# Fitting a minibinder to CsoR, swap by swap

A binder for a helical protein with many charged side chains faces a chemical trade-off. Burying greasy surface is favorable, but any polar group that gives up its water needs a new partner. Here the target is CsoR, a bacterial copper-sensing transcriptional repressor, and the binder is a helical protein of 91 residues.

Target sequence: MGGLGIKEMTHHERVVHRLRIARGHLETVLKMAEDGKYCIDVINQSRAVQNALKETDYLLLENHLQTCVVGLVQKGKAKQSVEEIMTLFRNHDK

Starting binder: EDEEEIEEEIEELEELREELEELAARFMRRHMERLEEIRRLRRRYNSEAFREEEENAMSLDKSLSRLAFKLFKVIAELIAELREKLERIRR

Predicted starting complex, target first:
Amino acid sequence: MGGLGIKEMTHHERVVHRLRIARGHLETVLKMAEDGKYCIDVINQSRAVQNALKETDYLLLENHLQTCVVGLVQKGKAKQSVEEIMTLFRNHDK
Amino acid sequence: EDEEEIEEEIEELEELREELEELAARFMRRHMERLEEIRRLRRRYNSEAFREEEENAMSLDKSLSRLAFKLFKVIAELIAELREKLERIRR
Repeated sequence: MGGLGIKEMTHHERVVHRLRIARGHLETVLKMAEDGKYCIDVINQSRAVQNALKETDYLLLENHLQTCVVGLVQKGKAKQSVEEIMTLFRNHDK
Repeated sequence: EDEEEIEEEIEELEELREELEELAARFMRRHMERLEEIRRLRRRYNSEAFREEEENAMSLDKSLSRLAFKLFKVIAELIAELREKLERIRR
């Protein structure tokens, strides 16, 4: 099973999968807090969720930039691609 | 293509490049501020989660820096192509 995933996930499917895992992990953090678990343990798990979300942001940004490079080769869409990336940077900055 | 339209497009791209530089600087400043806060928390709690957070913050900020640099190069190439087109028209 080196290629045990018979069906390879698309980029979209990988992003959704990472988000679903992070959501399930966050539910665990909530339960730990409700159960009065030691605060450092709760913080550790909360940070792990935050890290997983940040990695998802990286995948989204990197894939979008690759689309921009393709748009540069196809001159008619390059300006639109740049504008879309600038919008994402502006929204991420907020 | 109309020479005036090409000149206007170059100006618009140069303005976007300037805005990109401002955004990249803000991302870097925010990164440095967040790293200082994470390091402060790590010293206080000495937690594996904060060590992992520091490492991931470095990875995310590296990725943002690379993306900003790639976008800057894309804009520079677009401007260069438009300037060449403008020179051919003016001959």

All structures and binding outcomes are computed rather than measured. Each candidate is made from, and compared with, the best design so far, called the template. Swaps always refer to the binder. The first template is the starting design, which has no reliable modelled position on the target.

## Y45P and L71K

Q: Could Y45P and L71K cost the binder some of its grip on the target?

A: Yes, the predicted grip loosens. Proline replaces a loop tyrosine, and lysine puts a charge in place of a helix 2 leucine. Neither design docks convincingly, so contacts cannot explain the drop. Both swaps are discarded.

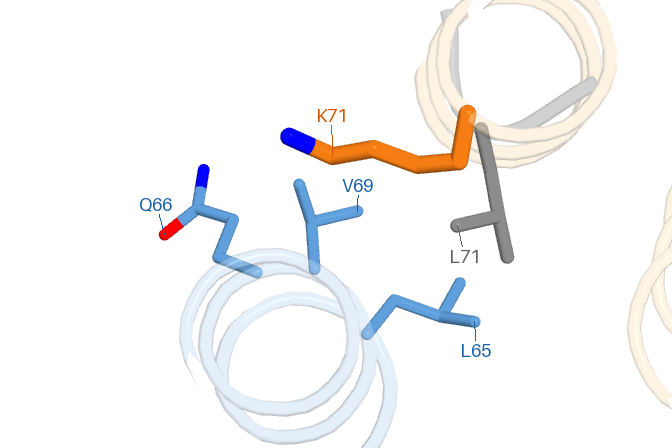
L71K near target Leu65, Gln66 and Val69, with the old binder laid onto the new pose; in close-ups the old side chain is gray, the new one orange and target residues blue. These views use one predicted model apiece and draw its polar contacts as dashes; the text counts only contacts that most of the models share.

## L78Q

Q: Does L78Q do anything to binding at all?

A: Not really, it is predicted to be neutral. Glutamine makes this helix 2 position polar, but the binder's placement remains uncertain. Leu78 stays.

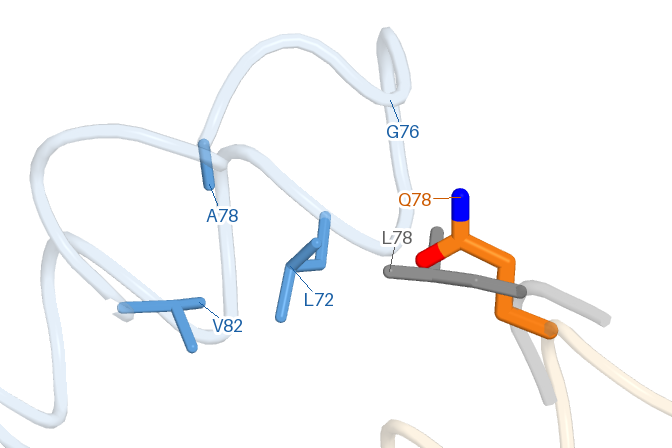
L78Q with target Leu72, Ala78 and Val82.

## E19W

Q: Does E19W confer improved recognition of the target?

A: No, modelled recognition worsens. A large aromatic ring replaces an acid on helix 1, with no dependable pose to show why that hurts. The template is unchanged.

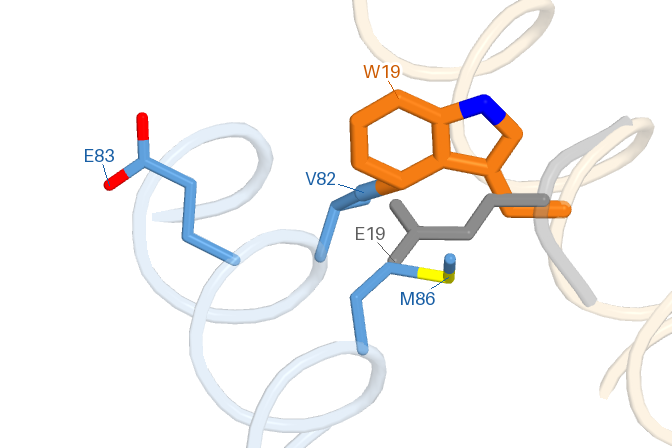
E19W near target Val82, Glu83 and Met86, with the old binder laid onto the new pose.

## L71F

Q: Could L71F weaken the binder's hold?

A: No, the computed hold stays about as before. Phenylalanine keeps the position hydrophobic and adds bulk, yet the binder still finds no settled site. The swap is not kept.

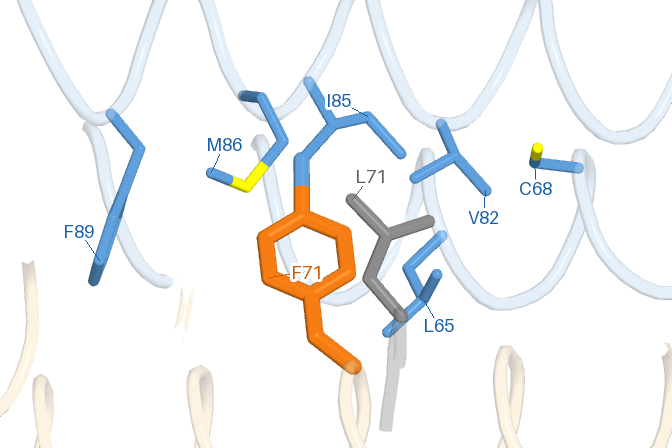
L71F with target Leu65, Val82, Ile85, Met86 and Phe89.

## E19N

Q: Does E19N make any difference to binding?

A: Yes, it weakens predicted binding. Like tryptophan, asparagine removes the negative charge here, which hints that the acid is useful, although no trustworthy contacts support the idea at this stage. Glu19 stays.

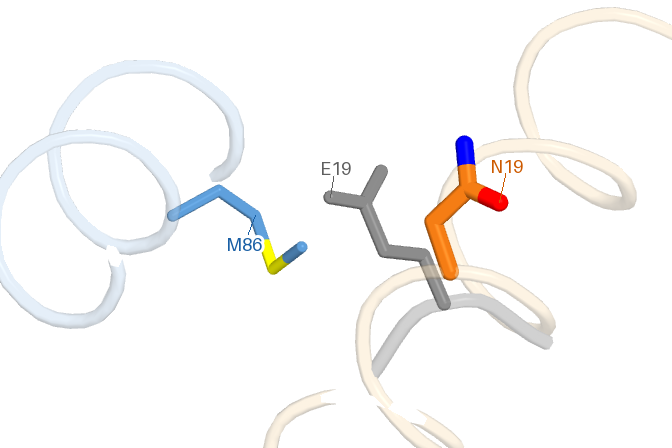
E19N near target Met86, with the old binder laid onto the new pose.

## E53Y and L60A

Q: Do E53Y and L60A confer improved recognition?

A: Yes, predicted recognition improves greatly, and the binder now takes a definite position. On helix 2, its Tyr53 lies against target Asn44 and Arg47 and hydrogen-bonds to the arginine, while its Ala60 rests on target Asn51.

Tyrosine offers a flat face and a hydroxyl, both suited to polar neighbors, and alanine may let the helices approach more closely. Neither swap can be credited alone. This candidate becomes the template.

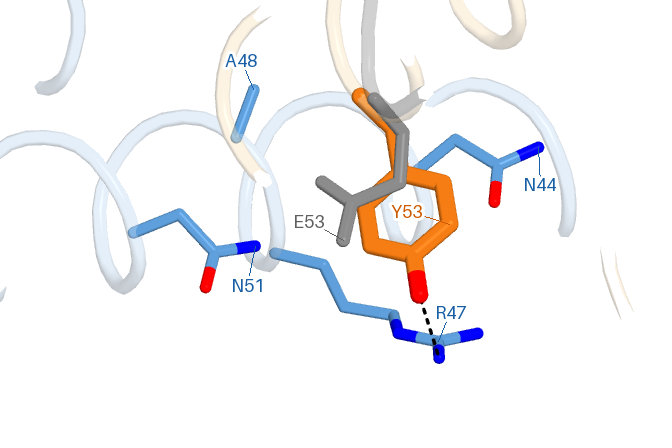
E53Y with target Asn44, Arg47, Ala48 and Asn51, the old binder laid onto the new pose.

## E9A and L78F

Q: Could E9A and L78F cost the binder some of its grip?

A: Yes, the modelled grip loosens sharply. The binder's Glu9, on helix 1, grazes target Lys79, whereas alanine makes no lasting contact. Its Leu78 touches target Ala78 and Lys79, but phenylalanine keeps only Ala78.

Both swaps thus give up the same lysine, and a distant salt bridge from binder Glu37 to target Arg47 also disappears, suggesting a wider shift. Neither is kept.

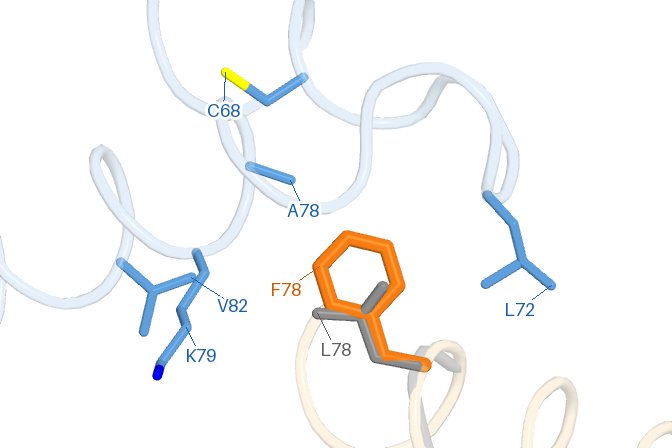
L78F with target Leu72, Ala78, Lys79 and Val82.

## Y45R

Q: Does Y45R do anything to binding?

A: Yes, it weakens computed binding considerably. The binder's loop residue Tyr45 sits against target Ile40, while arginine finds no stable partner. The bridge from binder Glu37 to target Arg47 goes too, and binder Arg26 trades a hydrogen bond to the target's Phe89 backbone for a salt bridge with Asp93. Losing the ring's hydrophobic contact plausibly unsettles this template. Tyr45 stays.

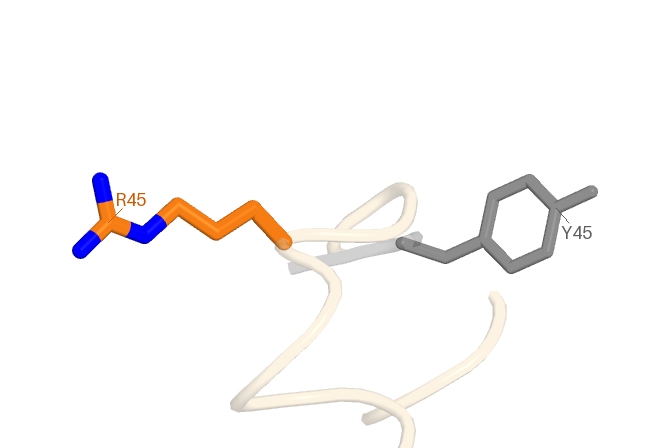
Y45R with the old binder laid onto the new pose and no target residue near enough to draw.

## L23P and E37A

Q: Do L23P and E37A help the binder recognize its target?

A: No, predicted recognition is much worse, and the pose becomes uncertain. In the template, binder Leu23 nestles against target Phe89 and Arg90, and binder Glu37 pairs with target Arg47. Proline lacks the backbone NH that a helix needs and may distort helix 1, while alanine cannot form a salt bridge. Either could contribute, and both are discarded.

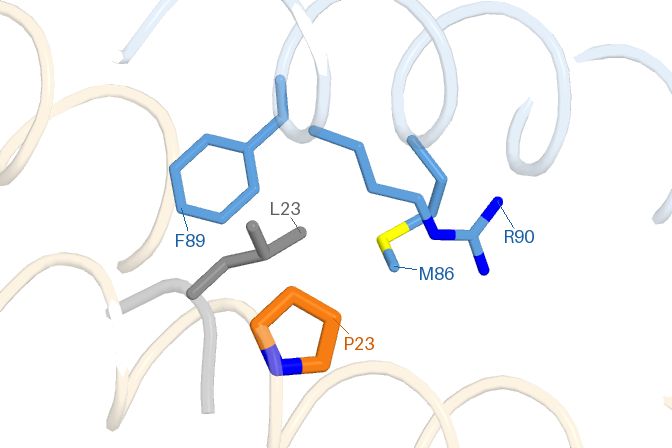
L23P with target Met86, Phe89 and Arg90.

## N56S

Q: Could N56S loosen the binder's grip?

A: No, the predicted grip tightens. On helix 2, Asn56 touches target Ala48 and hydrogen-bonds to its backbone. Serine still touches Ala48, but also contacts and hydrogen-bonds to target Asn51.

The shorter side chain seems to seat the helix better. New hydrogen bonds join the binder's Ala60 backbone to target Glu55, and binder Arg26 to the target's His92 backbone. The gain comes even though target Arg47 loses its salt bridge to binder Glu37 and its hydrogen bond to binder Tyr53. This is the new template.

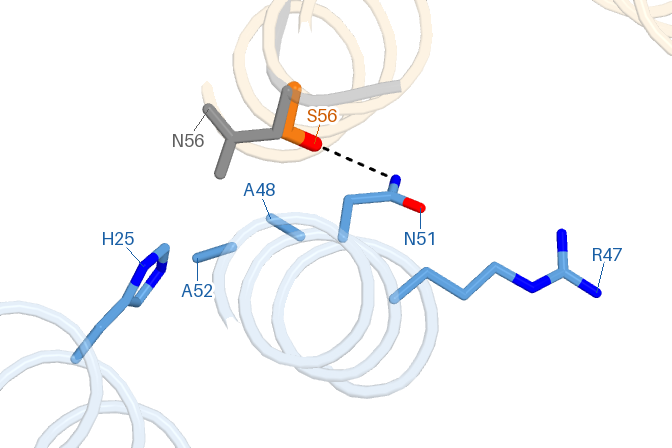
N56S with target Arg47, Ala48, Asn51 and Ala52.

## Y45R and L71F

Q: Do Y45R and L71F together do anything to binding?

A: Not really, the pair is predicted to be neutral. Binder Arg45 gives up target Ile40, but this time touches target Tyr38 and forms a salt bridge with Asp41. Binder Phe71 covers the same hydrophobic target patch as leucine: Leu65, Val82, Ile85, Met86 and Phe89. Binder Arg26 loses its hydrogen bonds to the target backbone.

Arginine's new partners may explain why it is tolerated now, or phenylalanine may offset its cost. The template stands.

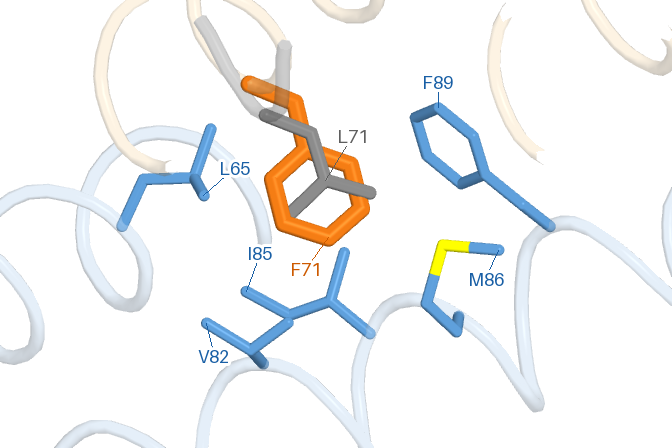
L71F with target Leu65, Val82, Ile85, Met86 and Phe89.

## F50T and A60Y

Q: Do F50T and A60Y confer improved recognition?

A: No, computed recognition worsens. Binder Thr50 hydrogen-bonds to target Asn44, which phenylalanine only brushes. Binder Tyr60 spreads over target Lys54, Glu55, Tyr58 and His92, hydrogen-bonding to the histidine.

However, position 60 loses its backbone bond to target Glu55, and binder Arg26 lets go of the target backbone. The bulky ring may displace more than it adds, though its effect is not isolated. Neither swap is kept.

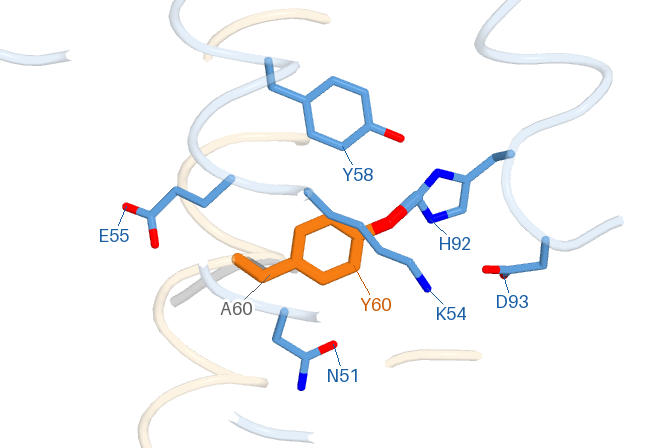
A60Y with target Lys54, Glu55, Tyr58 and His92.

## E19D and V74I

Q: Could E19D and V74I cost the binder some of its hold?

A: Yes, the modelled hold slackens. Binder Glu19 lies along target Met86 and Arg90 and forms a salt bridge with the arginine. Aspartate, a carbon shorter, keeps the bridge but loses the packing. On helix 2, isoleucine meets target Leu65 and Val69 just as valine does.

Binder Arg26 again leaves the target backbone. Glutamate's length may matter alongside its charge, though extra bulk at 74 could also be responsible. The template is unchanged.

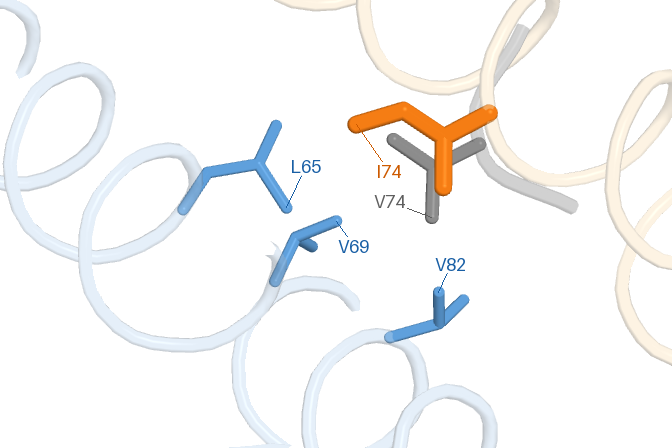
V74I with target Leu65, Val69 and Val82.

## S63A

Q: Does S63A affect binding at all?

A: Not really, predicted binding is about the same. On helix 2, Ser63 hydrogen-bonds to target Glu55 and touches Tyr58, while alanine simply rests against both. The hydroxyl appears dispensable, perhaps because water satisfies the glutamate about as well. Ser63 stays.

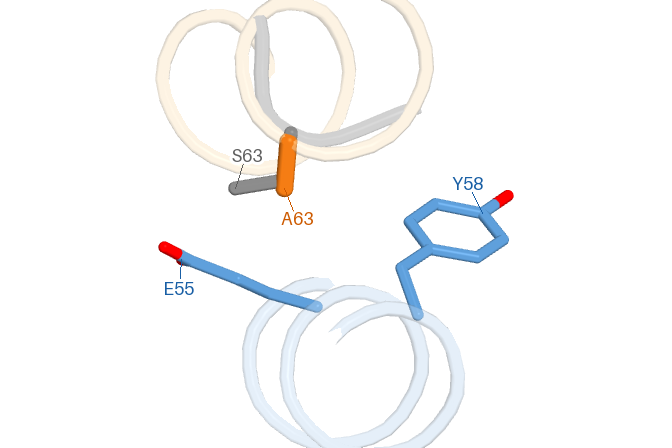
S63A with target Glu55 and Tyr58.

## E52Y and L67M

Q: Do E52Y and L67M improve recognition of the target?

A: No, recognition is expected to worsen. Both lie on helix 2. Position 52 exchanges a hydrogen bond to target Gln45 for ring contacts with target His25 and Ala48. Binder Leu67 fits among target Tyr58, Leu61, Glu62 and Phe89, whereas methionine leaves Tyr58 and reaches Leu65 and Ile85.

The lost hydrogen bond or methionine's greater flexibility could account for the drop, but the contacts do not settle it. Both swaps are discarded.

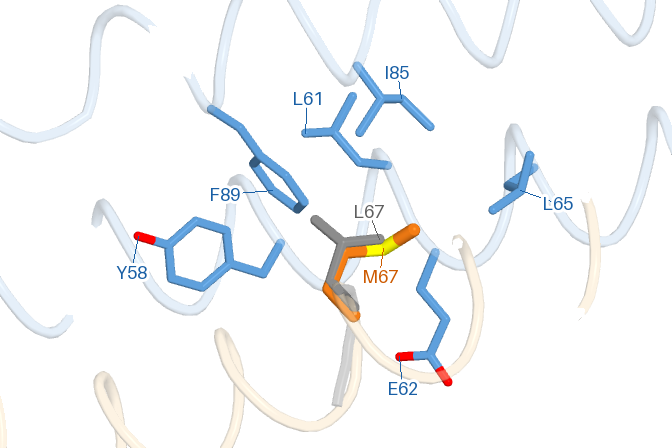
L67M with target Tyr58, Leu61, Leu65, Ile85 and Phe89.

## E48P and E81R

Q: Could E48P and E81R loosen the grip?

A: No, the computed grip stays much as before. Position 48 only skims target Gln45 with either side chain, and it lies at the start of helix 2, where proline is usually tolerated. Position 81 moves from target Lys75 to Leu72. Both appear peripheral, and the template stands.

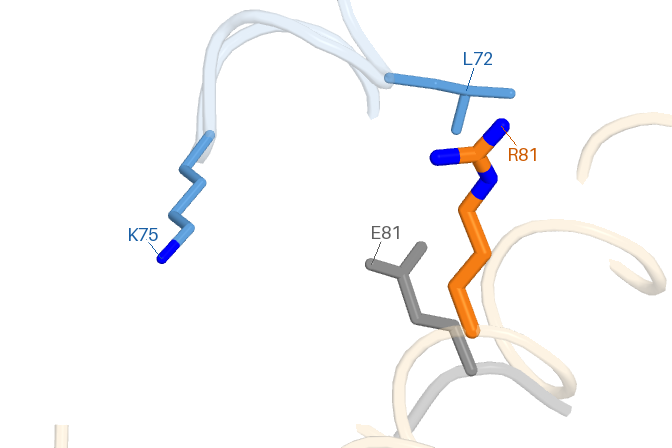
E81R with target Leu72 and Lys75.

## L23I and L71F

Q: Do L23I and L71F do anything to binding?

A: Yes, they strengthen predicted binding. Both keep their target partners: Phe89 and Arg90 for Ile23, and the patch of Leu65, Val82, Ile85, Met86 and Phe89 for Phe71. Elsewhere, binder Arg26 gains a hydrogen bond to the backbone of target Asp93, binder Phe27 touches that residue, and binder Arg34 forms a salt bridge with it. Binder Leu64 and Ala68 leave target Phe89.

The altered hydrophobic shapes may position helix 1 better against the target's tail. L71F is never tried alone on a docked template, so credit belongs to the pair, which is carried forward.

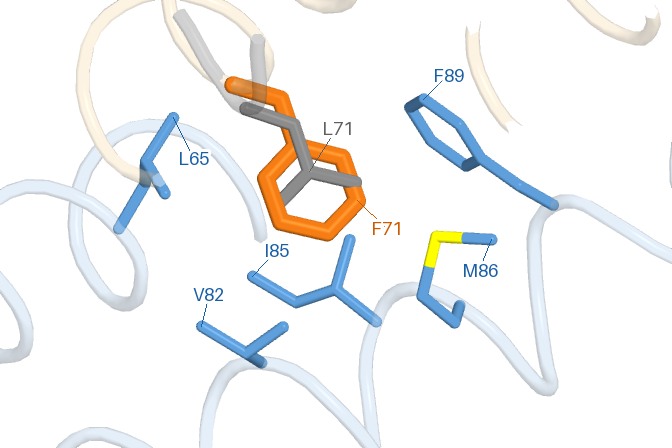
L71F with target Leu65, Val82, Ile85, Met86 and Phe89.

## F27Q and F71A

Q: Do F27Q and F71A confer improved recognition?

A: No, modelled recognition falls steeply. Binder Phe27, on helix 1, covers target Phe89, His92 and Asp93, while glutamine offers only a hydrogen bond to Asp93. Binder Ala71 just reaches target Leu65, leaving the rest of its patch. Binder Leu16 also parts from target Met86, and binder Arg26 loses bonds to the target backbone. Removing both rings probably sacrifices too much buried hydrophobic surface. Neither swap is kept.

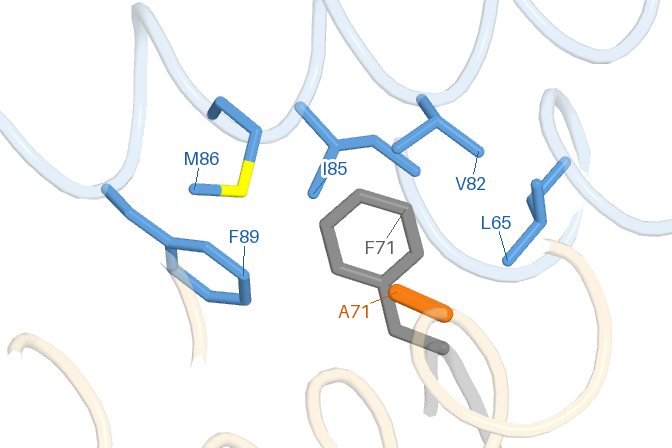
F71A with target Leu65, Val82, Ile85, Met86 and Phe89.

## The resulting design

The best design overall carries L23I, E53Y, N56S, L60A and L71F. It has a confidently modelled interface and is predicted to bind far better than the start.

Final binder: EDEEEIEEEIEELEELREELEEIAARFMRRHMERLEEIRRLRRRYNSEAFREYEESAMSADKSLSRLAFKFFKVIAELIAELREKLERIRR

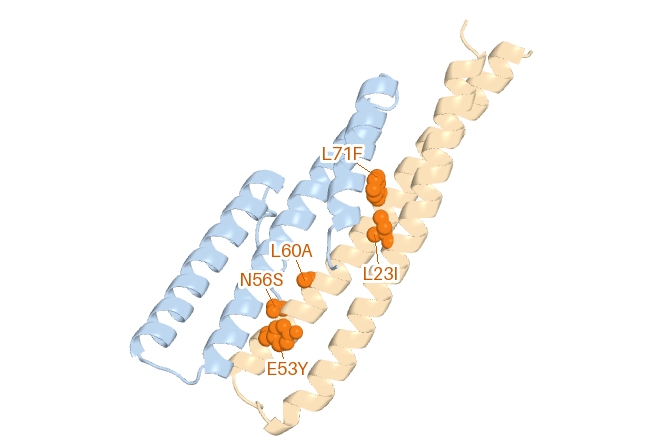
The final complex, with the target pale blue, the binder pale orange and side chains that differ from the start as orange spheres.

## What CsoR wants from a binder

The predictions favor substantial hydrophobic side chains over target Leu61, Leu65, Val82, Ile85, Met86 and Phe89. The binder supplies Phe71, Leu67, Ile23 and Phe27, supported by Leu16 and Leu20.

Along the polar stretch from target Asn44 to Glu55, they favor tyrosine at binder position 53 and small residues at 56 and 60. Serine and alanine both serve at 63, and Tyr45 covers target Ile40. Around the edges, the favored design pairs binder Glu19 with target Arg90 and binder Arg34 with target Asp93, while binder Arg26 hydrogen-bonds to the backbone of the target's tail.

The modelled outcomes argue against proline within helix 1, stripping the rings from 27 and 71, bulk at 60, and replacing Glu19, although much of that evidence comes from paired swaps. Arginine at 45 is risky without a partner. Above all, the predictions favor swaps that preserve the fit of the whole interface, since extra contacts at one position can accompany losses elsewhere.